# Changing an antibody against a deazaflavin-dependent oxidoreductase

The target, a nitroreductase family deazaflavin-dependent oxidoreductase from Actinomycetes: MRGPIQNALRVFTRTMRPVALRSAGKEGSGTSVVRHVGRRSGRTYETPVIAARHDDQFLIALPYGERTDWLKNVLGKGSAAIVASGHTYEVDQPEVIPMAEATAYFRPREQRMHRQFHVETALRVRQQPEAHP

The starting antibody Fv: VH: DVQLQESGPSLVKPSQTLSLTCSVTGDSVTSRARSWIRKFPGNRLEYMGYVFDEEDPDYNPSLKSRISITRDTSKNQYYLDLNSVTTEDTATYYCANGGGRYWGQGTLVTVSA VL: DIVLTQSPATLSVTPGNSVSLSCRASQSIGRSLHWYQQKSHESPRLLIKFATNLLSGIPSRFSGSGSGTDFTLSINSVETEDFGMYFCQQSLLDHKTFGGGTKLEIK

The predicted pose of the binder on its target:
Amino acid sequence: MRGPIQNALRVFTRTMRPVALRSAGKEGSGTSVVRHVGRRSGRTYETPVIAARHDDQFLIALPYGERTDWLKNVLGKGSAAIVASGHTYEVDQPEVIPMAEATAYFRPREQRMHRQFHVETALRVRQQPEAHP
Amino acid sequence: DVQLQESGPSLVKPSQTLSLTCSVTGDSVTSRARSWIRKFPGNRLEYMGYVFDEEDPDYNPSLKSRISITRDTSKNQYYLDLNSVTTEDTATYYCANGGGRYWGQGTLVTVSA
Amino acid sequence: DIVLTQSPATLSVTPGNSVSLSCRASQSIGRSLHWYQQKSHESPRLLIKFATNLLSGIPSRFSGSGSGTDFTLSINSVETEDFGMYFCQQSLLDHKTFGGGTKLEIK
């Protein structure tokens, strides 16, 4: 169910997406990037996200719920790439889980933001083994 | 561990609706994209479609007029309905997750008068 | 539709020898090409994702190469358990398609 807080978050993120994308995924940045392929167009897109890493997994907050195009692209294809801290990771096995199962892996500031904006779910993905040459 | 199991009739008459069930254990049916794939006699595989958001399922265009993929969260199951079948729909039907890592054992459905 | 053409249709090999299986796409699909094995009376088994990425638990004698339109699955030193059908599958778009398969059989 959408409320004024989620609508404000959508407007803010849409307006700030170009700025966030410029720095996202770089070393020292707290913002990561999901690189995904459009399920109809076949083109590559990049979406800035808040992600936490735990072992071979990435946990990606879903502040806009489960009907966004980027998430549908990842779920339909079954894979994506995550750009974080200057590195690119190939990931698969996308699974939507309750935020309660993921929250402990995020930074305290991020946990507070997730509570403030009522973020209910996260996407879990697993790092693929490195490709052989 | 994620497990998928197909169930349903093994024989369906032409013009009827083929209805199959996939029972999911090891995760929630809503946590992943859920797909159906079939294998025809002669070893040809066809991707039939998937569902994650029930309001936006994705179907093979050749089947779009007669296929429905739905789910029931309370039973942790998802379903295939294929309307107006013909003998050309005789195949082994598989449920699978969207990434292809988990497959059911498959169920042979014969369409015959 | 993106058509995948697999060749040869049948490949006979003596265990211990190496083989290569071909998959050609009708248009560029980048690296969105996956390889499956299917033995008699079994479900398909994913071997390789994105042309080259060997899944955990798959023997290292399997490898994949290629991008764009031409892809190869290689099996070094075929073992008796490797006989069966091999399919390529593209996932560039939601309308996913499979190749016609290559049957790997004992010579």

The site includes a basic patch (Arg39, Arg40, Arg67, Lys72), the stretch from Leu75 to Ser79, and an acidic region from Glu90 to Glu101. Numbering is sequential along each chain. Antibody residues are always marked heavy-chain or light-chain, and unmarked residues are the target's. Every structure and outcome here is predicted, not measured. Each mutant is made from and compared with the reference, the best design so far.

1. What happens with lysine in place of heavy-chain Arg32, isoleucine in place of light-chain Leu54 and glycine in place of light-chain Ser91? Together they are predicted to be severely damaging. In the reference, the arginine forms a salt bridge with Glu95, the leucine rests on His132, and the serine's backbone hydrogen-bonds to Lys77. The mutant cannot be placed reliably on the target, so its contacts cannot show which change is responsible.

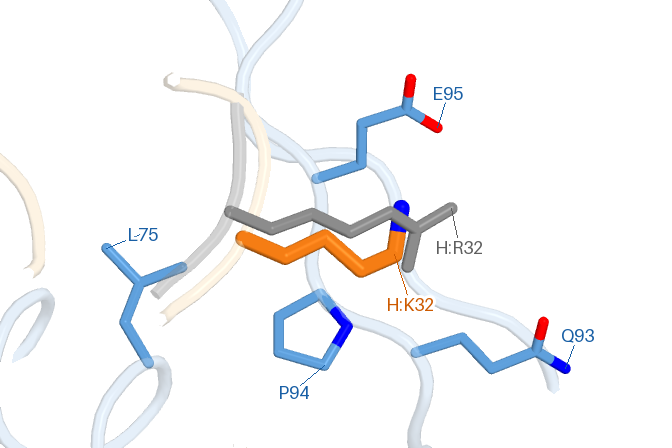
Lysine (orange) in place of heavy-chain Arg32 (gray), overlaid on the reference pose near the target's Pro94 and Glu95 (blue). Here and below, any dashes link polar atoms that lie close in one sampled model; the description keeps to bonds found in a majority of the models.

2. How does the antibody fare with arginine in place of heavy-chain Asp53 and proline in place of heavy-chain Gly99? The pair is predicted to impair binding greatly. The aspartate pairs with Arg67 and Lys72, while the glycine only grazes Gly78. No dependable complex emerges for the mutant. Arginine may be repelled by the basic patch, and proline may distort its loop.

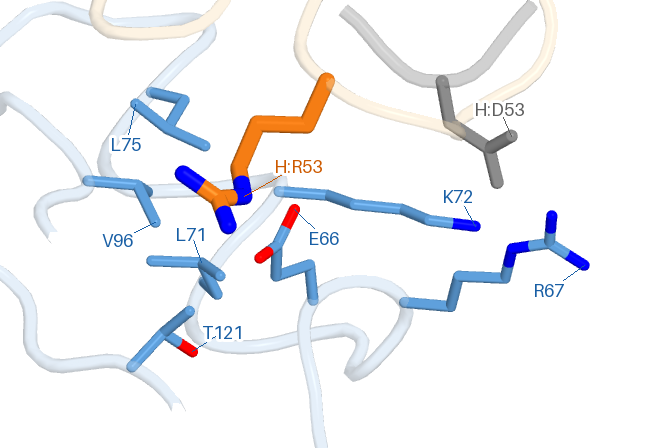
Arginine in place of heavy-chain Asp53, overlaid on the reference pose near Arg67 and Lys72.

3. What about tyrosine in place of heavy-chain Phe52 and tryptophan in place of heavy-chain Asp53? This mutant is predicted to improve binding and becomes the reference. The phenylalanine lies against Glu66, Leu75 and Val96; tyrosine stays on Leu75 and hydrogen-bonds to Glu66. Tryptophan gives up the aspartate's salt bridges but covers Arg67, Thr68 and Lys72 and bonds to the Glu66 backbone. Heavy-chain Asp56 loses its bridge to Arg39. Rings that both pack and donate hydrogen bonds may repay these losses, though neither change is tested alone.

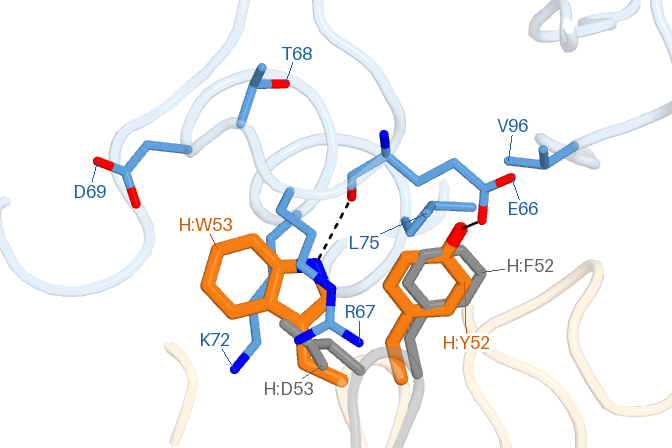
Tyrosine in place of heavy-chain Phe52 and tryptophan in place of heavy-chain Asp53, with Glu66, Arg67, Lys72 and Leu75.

4. What does glutamine in place of heavy-chain Asp56 do? It is predicted to be highly damaging. In the reference, the aspartate makes salt bridges with Arg40 and Lys72 and a backbone hydrogen bond to Lys72. Glutamine is longer and neutral, and the mutant has no trustworthy pose. The lost charge is the likeliest cause.

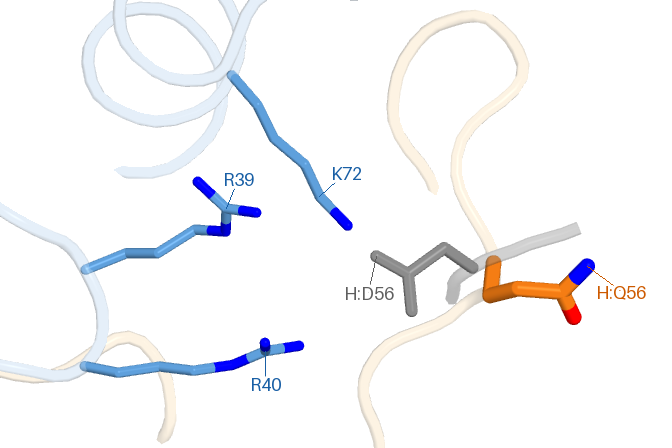
Glutamine in place of heavy-chain Asp56, overlaid on the reference pose near Arg39, Arg40 and Lys72.

5. And tyrosine in place of heavy-chain Ser31? This change is predicted to impair binding severely. The serine bonds to Val96 backbone to backbone, which tyrosine could in principle also do. Its rigid ring may not fit there, but the mutant's placement is too uncertain to confirm this.

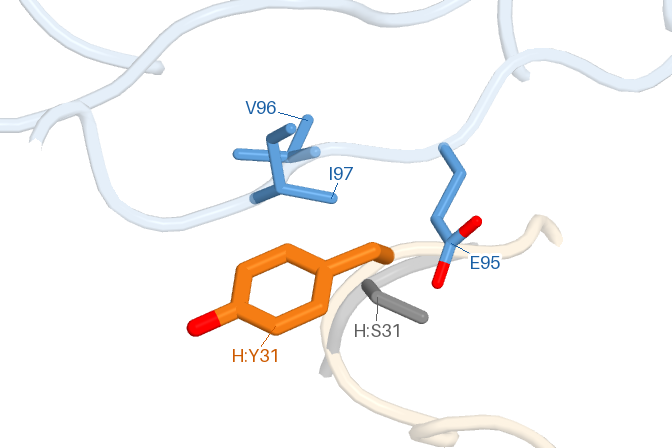
Tyrosine in place of heavy-chain Ser31, overlaid on the reference pose near Glu95, Val96 and Ile97.

6. What comes of aspartate in place of heavy-chain Glu55? The change is predicted to be advantageous and is carried forward. Both acids form a salt bridge with Arg67, so the contacts do not explain the gain. Possibly the shorter side chain gives up less freedom in making the same pairing.

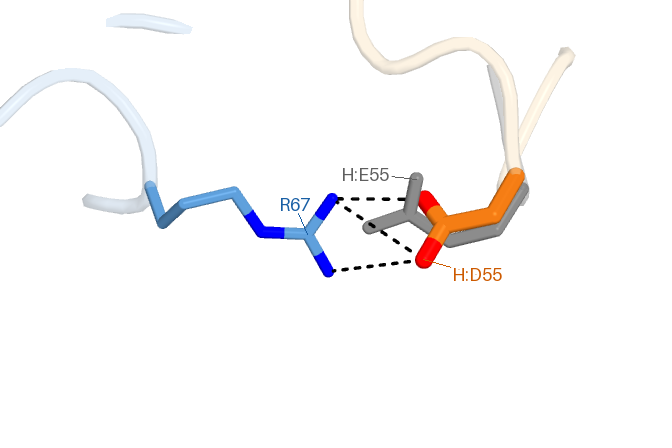
Aspartate in place of heavy-chain Glu55, beside Arg67.

7. How do tyrosine in place of heavy-chain Arg101 and leucine in place of light-chain Arg31 compare? They are predicted to be tolerated, with no clear gain, so the reference stands. Tyrosine keeps the packing against Gln93 and trades a salt bridge with Asp92 for a hydrogen bond. Leucine drops the bridge to Glu90 and finds no lasting partner. Hydrogen bonds from heavy-chain Tyr102 to Gln93 and light-chain Asn53 to Glu90 also go, suggesting that this part of the interface is forgiving.

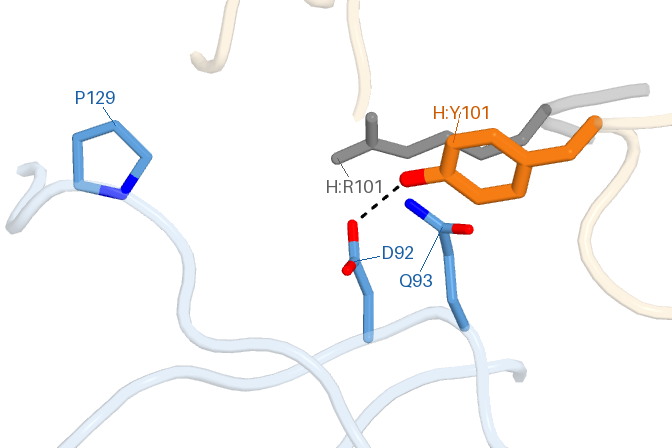
Tyrosine in place of heavy-chain Arg101, with Asp92 and Gln93.

8. What follows from arginine in place of heavy-chain Ser31, serine in place of heavy-chain Gly98 and phenylalanine in place of light-chain Asp94? The combination is predicted to improve binding, and all three enter the reference. Arginine keeps the backbone bond to Val96, lies along Glu95 to Ile97 and bridges to Glu95 and Glu101, despite nearby Arg124. Serine sits against Gly76, whereas glycine only brushes Leu75 and Gly78. Phenylalanine retains the backbone bond and packing with Arg39 and adds Arg40; the aspartate's salt bridge goes, but heavy-chain Asp58 now pairs with Arg39. Heavy-chain Arg32 also gains a bond to the Gln93 backbone. A flexible cation plausibly suits the acidic region better than tyrosine, but no single change can be credited.

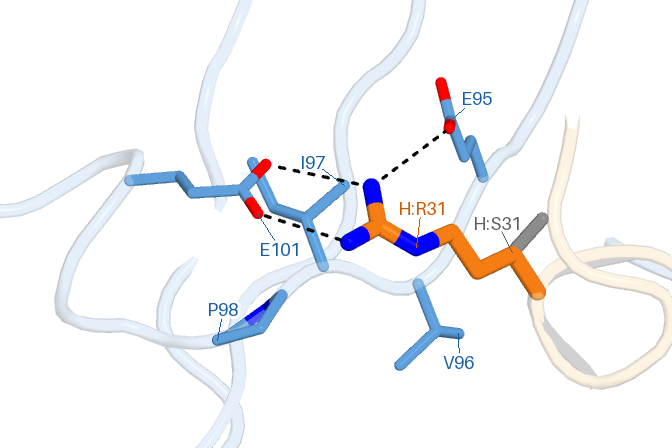
Arginine in place of heavy-chain Ser31, with Glu95, Val96, Ile97 and Glu101.

9. What if the antibody has phenylalanine in place of heavy-chain Tyr52, proline in place of light-chain Asn53 and tyrosine in place of light-chain Lys96? The set is predicted to be roughly neutral and is not kept. The old residues hydrogen-bond to Glu66, Glu90 and the Gly76 backbone, respectively. Phenylalanine instead rests on Leu75 and Val96, proline skims Gln128 and Glu130, and tyrosine lies against Gly76 and Lys77. Light-chain Ser91 exchanges its bond to Lys77 for packing. The new packing may offset the lost hydrogen bonds.

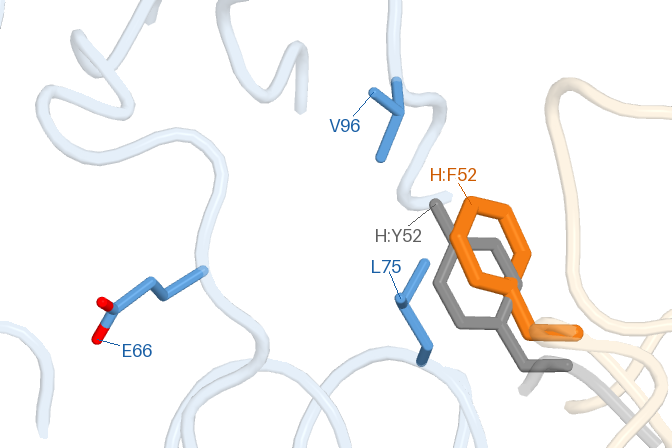
Phenylalanine in place of heavy-chain Tyr52, with Glu66, Leu75 and Val96.

10. What is the effect of glycine in place of light-chain Leu93 and histidine in place of light-chain Phe94? They are predicted to be damaging. Glycine loses the leucine's hold on Arg40, though its backbone bonds to Lys77, as does that of light-chain Leu92. Histidine still meets Arg40 but lacks the phenylalanine's contacts with Arg39. Heavy-chain Asp58 also loses its bridges to Arg39, Arg40 and Lys72, so the hydrophobic pair may help align the antibody with the basic patch.

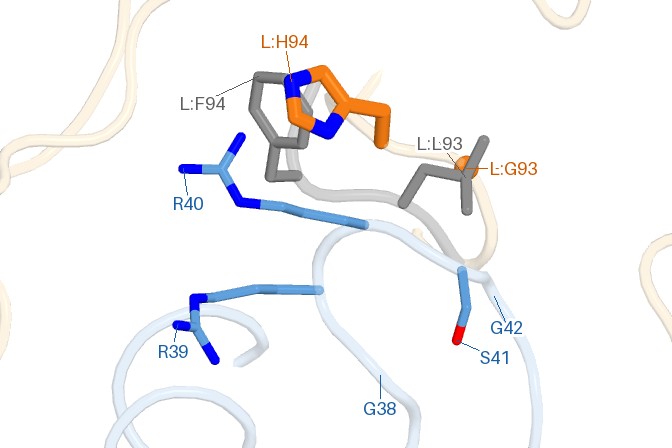
Glycine in place of light-chain Leu93 and histidine in place of light-chain Phe94, with Arg39 and Arg40.

11. How does tryptophan in place of light-chain Lys96 fare? It is predicted to impair binding. Lysine's bond to the Gly76 backbone gives way to glancing contact with Gly76 and Lys77. Heavy-chain Ser98 picks up a bond to Gly76, but light-chain Ser91 loses its bond to Lys77 and light-chain Phe94 leaves Arg40. Tyrosine packs here in mutant 9, so the larger ring may simply fit too poorly to compensate.

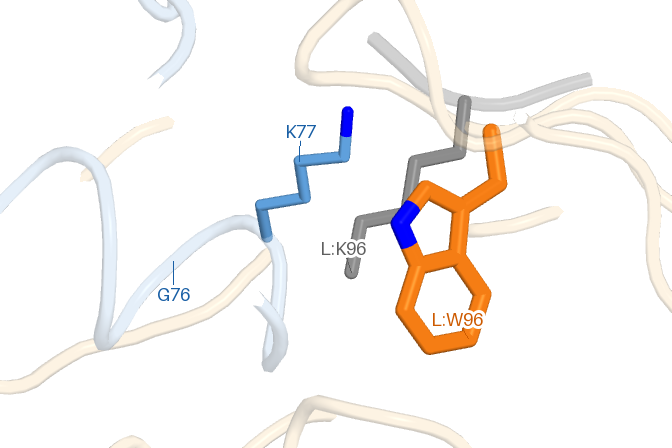
Tryptophan in place of light-chain Lys96, with Gly76 and Lys77.

12. What about alanine in place of heavy-chain Arg32 and threonine in place of light-chain Leu93? This mutant is predicted to be severely damaging. The arginine pairs with Glu95 and bonds to the backbone of Gln93 and Pro94, whereas alanine hardly reaches Leu75 and Pro94. Threonine does not maintain the leucine's contact with Arg40. Heavy-chain Arg31 also loses its Glu95 bridge and its packing on Glu95 and Val96. With mutant 1, this suggests that heavy-chain Arg32 is an anchor, although neither mutant isolates it.

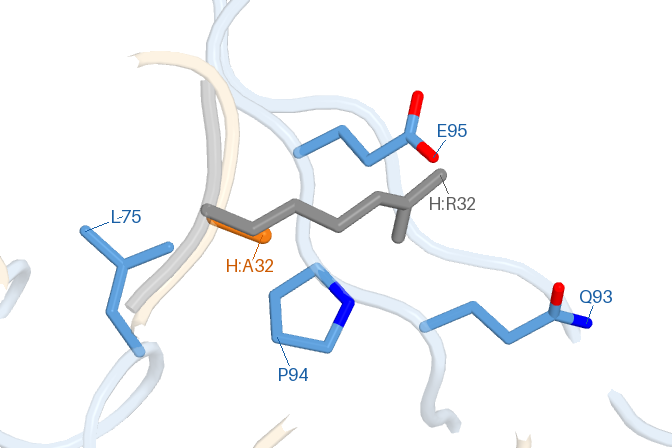
Alanine in place of heavy-chain Arg32, with Gln93, Pro94 and Glu95.

13. What does methionine in place of light-chain Ser56 do? It is predicted to be tolerated without benefit, leaving the reference unchanged. Serine has no stable target contact and methionine only grazes Pro129, so the position probably lies too near the rim to contribute much.

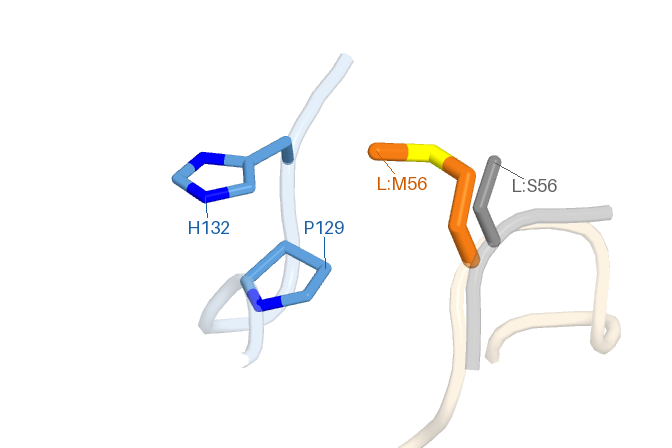
Methionine in place of light-chain Ser56, with Pro129 and His132.

14. And isoleucine in place of heavy-chain Asp55, with proline in place of light-chain Ser56? These changes are predicted to impair binding greatly. Isoleucine leans on Lys72 but cannot replace the salt bridge with Arg67, and proline, like serine, has no steady partner. Heavy-chain Trp53 loses its Glu66 bond and Arg67 packing, while heavy-chain Glu54 comes near the like-charged Glu66. The acid may keep this loop seated, though proline could share the blame.

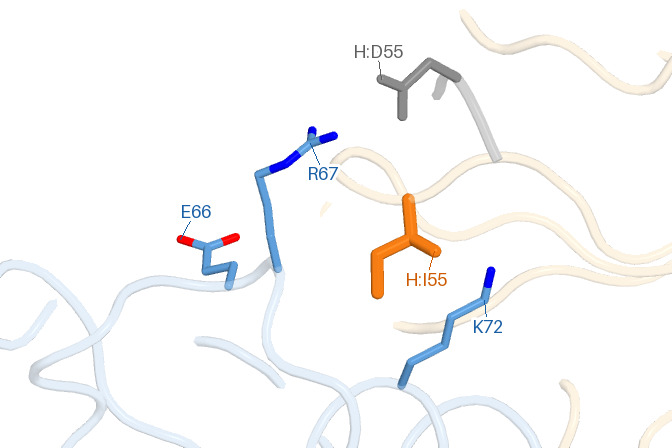
Isoleucine in place of heavy-chain Asp55, with the reference overlaid on the mutant's pose near Glu66, Arg67 and Lys72.

15. What results from glutamate in place of both heavy-chain Trp53 and light-chain Lys96? The pair is predicted to be damaging. The heavy-chain glutamate bridges to Arg67 but forfeits the tryptophan's contacts with Glu66, Thr68 and Lys72. The light-chain glutamate cannot donate lysine's hydrogen bond and only brushes Gly76 and Lys77. Heavy-chain Asp58 also loses its Arg39 bridge. As in mutant 3, broad coverage beside Arg67 seems worth more than another acid, but the two changes are not separated.

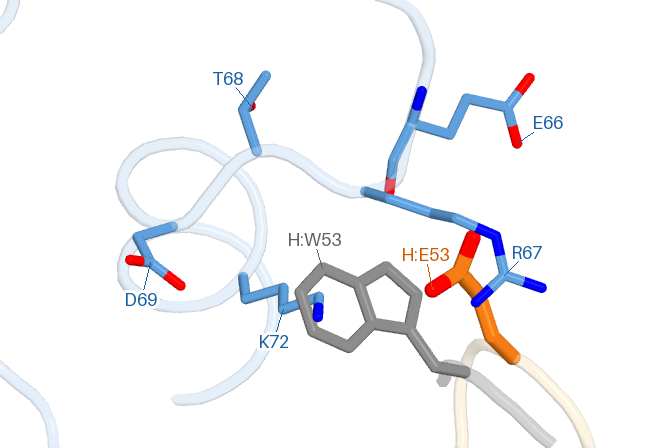
Glutamate in place of heavy-chain Trp53, with Glu66, Arg67, Thr68 and Lys72.

16. What happens with isoleucine in place of heavy-chain Asp55, tyrosine in place of heavy-chain Gly99 and asparagine in place of light-chain Lys49? Together they are predicted to impair binding. Isoleucine lies against Arg67 and Lys72 without the salt bridge. Where glycine makes little contact, tyrosine bonds to the Leu75 backbone and nestles among Leu75, Gly78 and Pro94. Asparagine just reaches Asp92, losing the framework lysine's bond to the Gly78 backbone and its packing against Gln128. Heavy-chain Arg31 and heavy-chain Arg32 also shed contacts, and the gains apparently fall short of the losses.

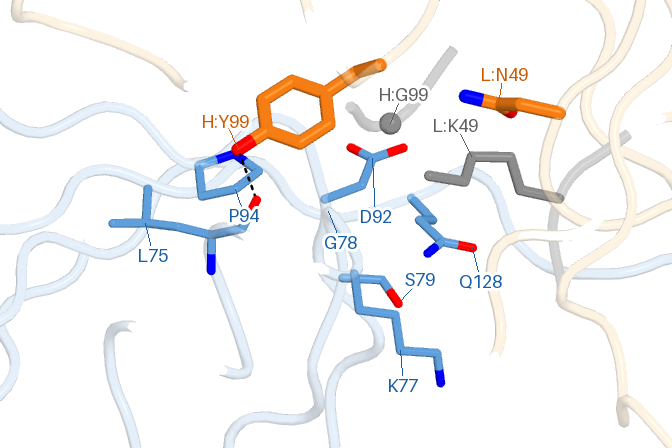
Tyrosine in place of heavy-chain Gly99 and asparagine in place of light-chain Lys49, with Leu75, Gly78, Asp92, Pro94 and Gln128.

The best design is mutant 8, which also carries the changes of mutants 3 and 6. Its interface is modelled with confidence, and its changes are predicted to improve binding greatly over the start.

Its sequence: VH: DVQLQESGPSLVKPSQTLSLTCSVTGDSVTRRARSWIRKFPGNRLEYMGYVYWEDDPDYNPSLKSRISITRDTSKNQYYLDLNSVTTEDTATYYCANSGGRYWGQGTLVTVSA VL: DIVLTQSPATLSVTPGNSVSLSCRASQSIGRSLHWYQQKSHESPRLLIKFATNLLSGIPSRFSGSGSGTDFTLSINSVETEDFGMYFCQQSLLFHKTFGGGTKLEIK

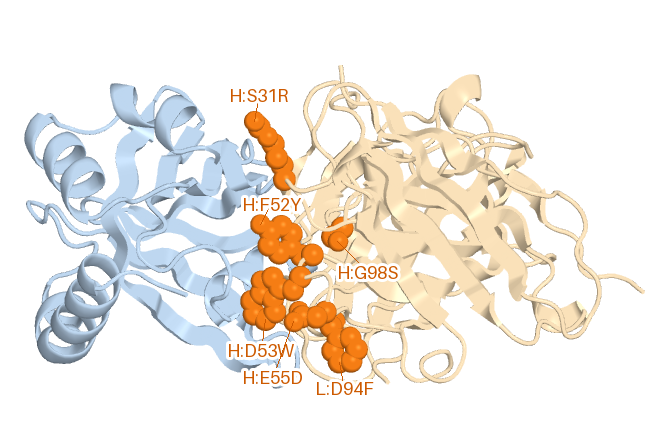
The whole final complex, with the target pale blue, the antibody pale orange and side chains that differ from the start as orange spheres.

Against the basic patch, the predictions favor short acids alongside large packing residues. Heavy-chain Asp55 and heavy-chain Asp56 have support from single changes, and heavy-chain Asp58 adds further salt bridges. Heavy-chain Trp53, light-chain Leu93 and light-chain Phe94 cover the long basic side chains, while an aromatic ring at heavy-chain position 52 meets Leu75. Around Glu95, the predictions favor heavy-chain Arg31 and heavy-chain Arg32, which combine positive charge with bonds to the target's backbone. These packing residues and arginines are supported only by combined changes. Beside Gly76, light-chain position 96 appears to need lysine's hydrogen bond or tyrosine's close packing.

The predictions argue against neutral residues at heavy-chain positions 55 and 56, tyrosine at heavy-chain position 31 and tryptophan at light-chain position 96. More tentatively, they disfavor replacing heavy-chain Arg32, putting a charged residue at heavy-chain position 53 or shrinking light-chain Leu93.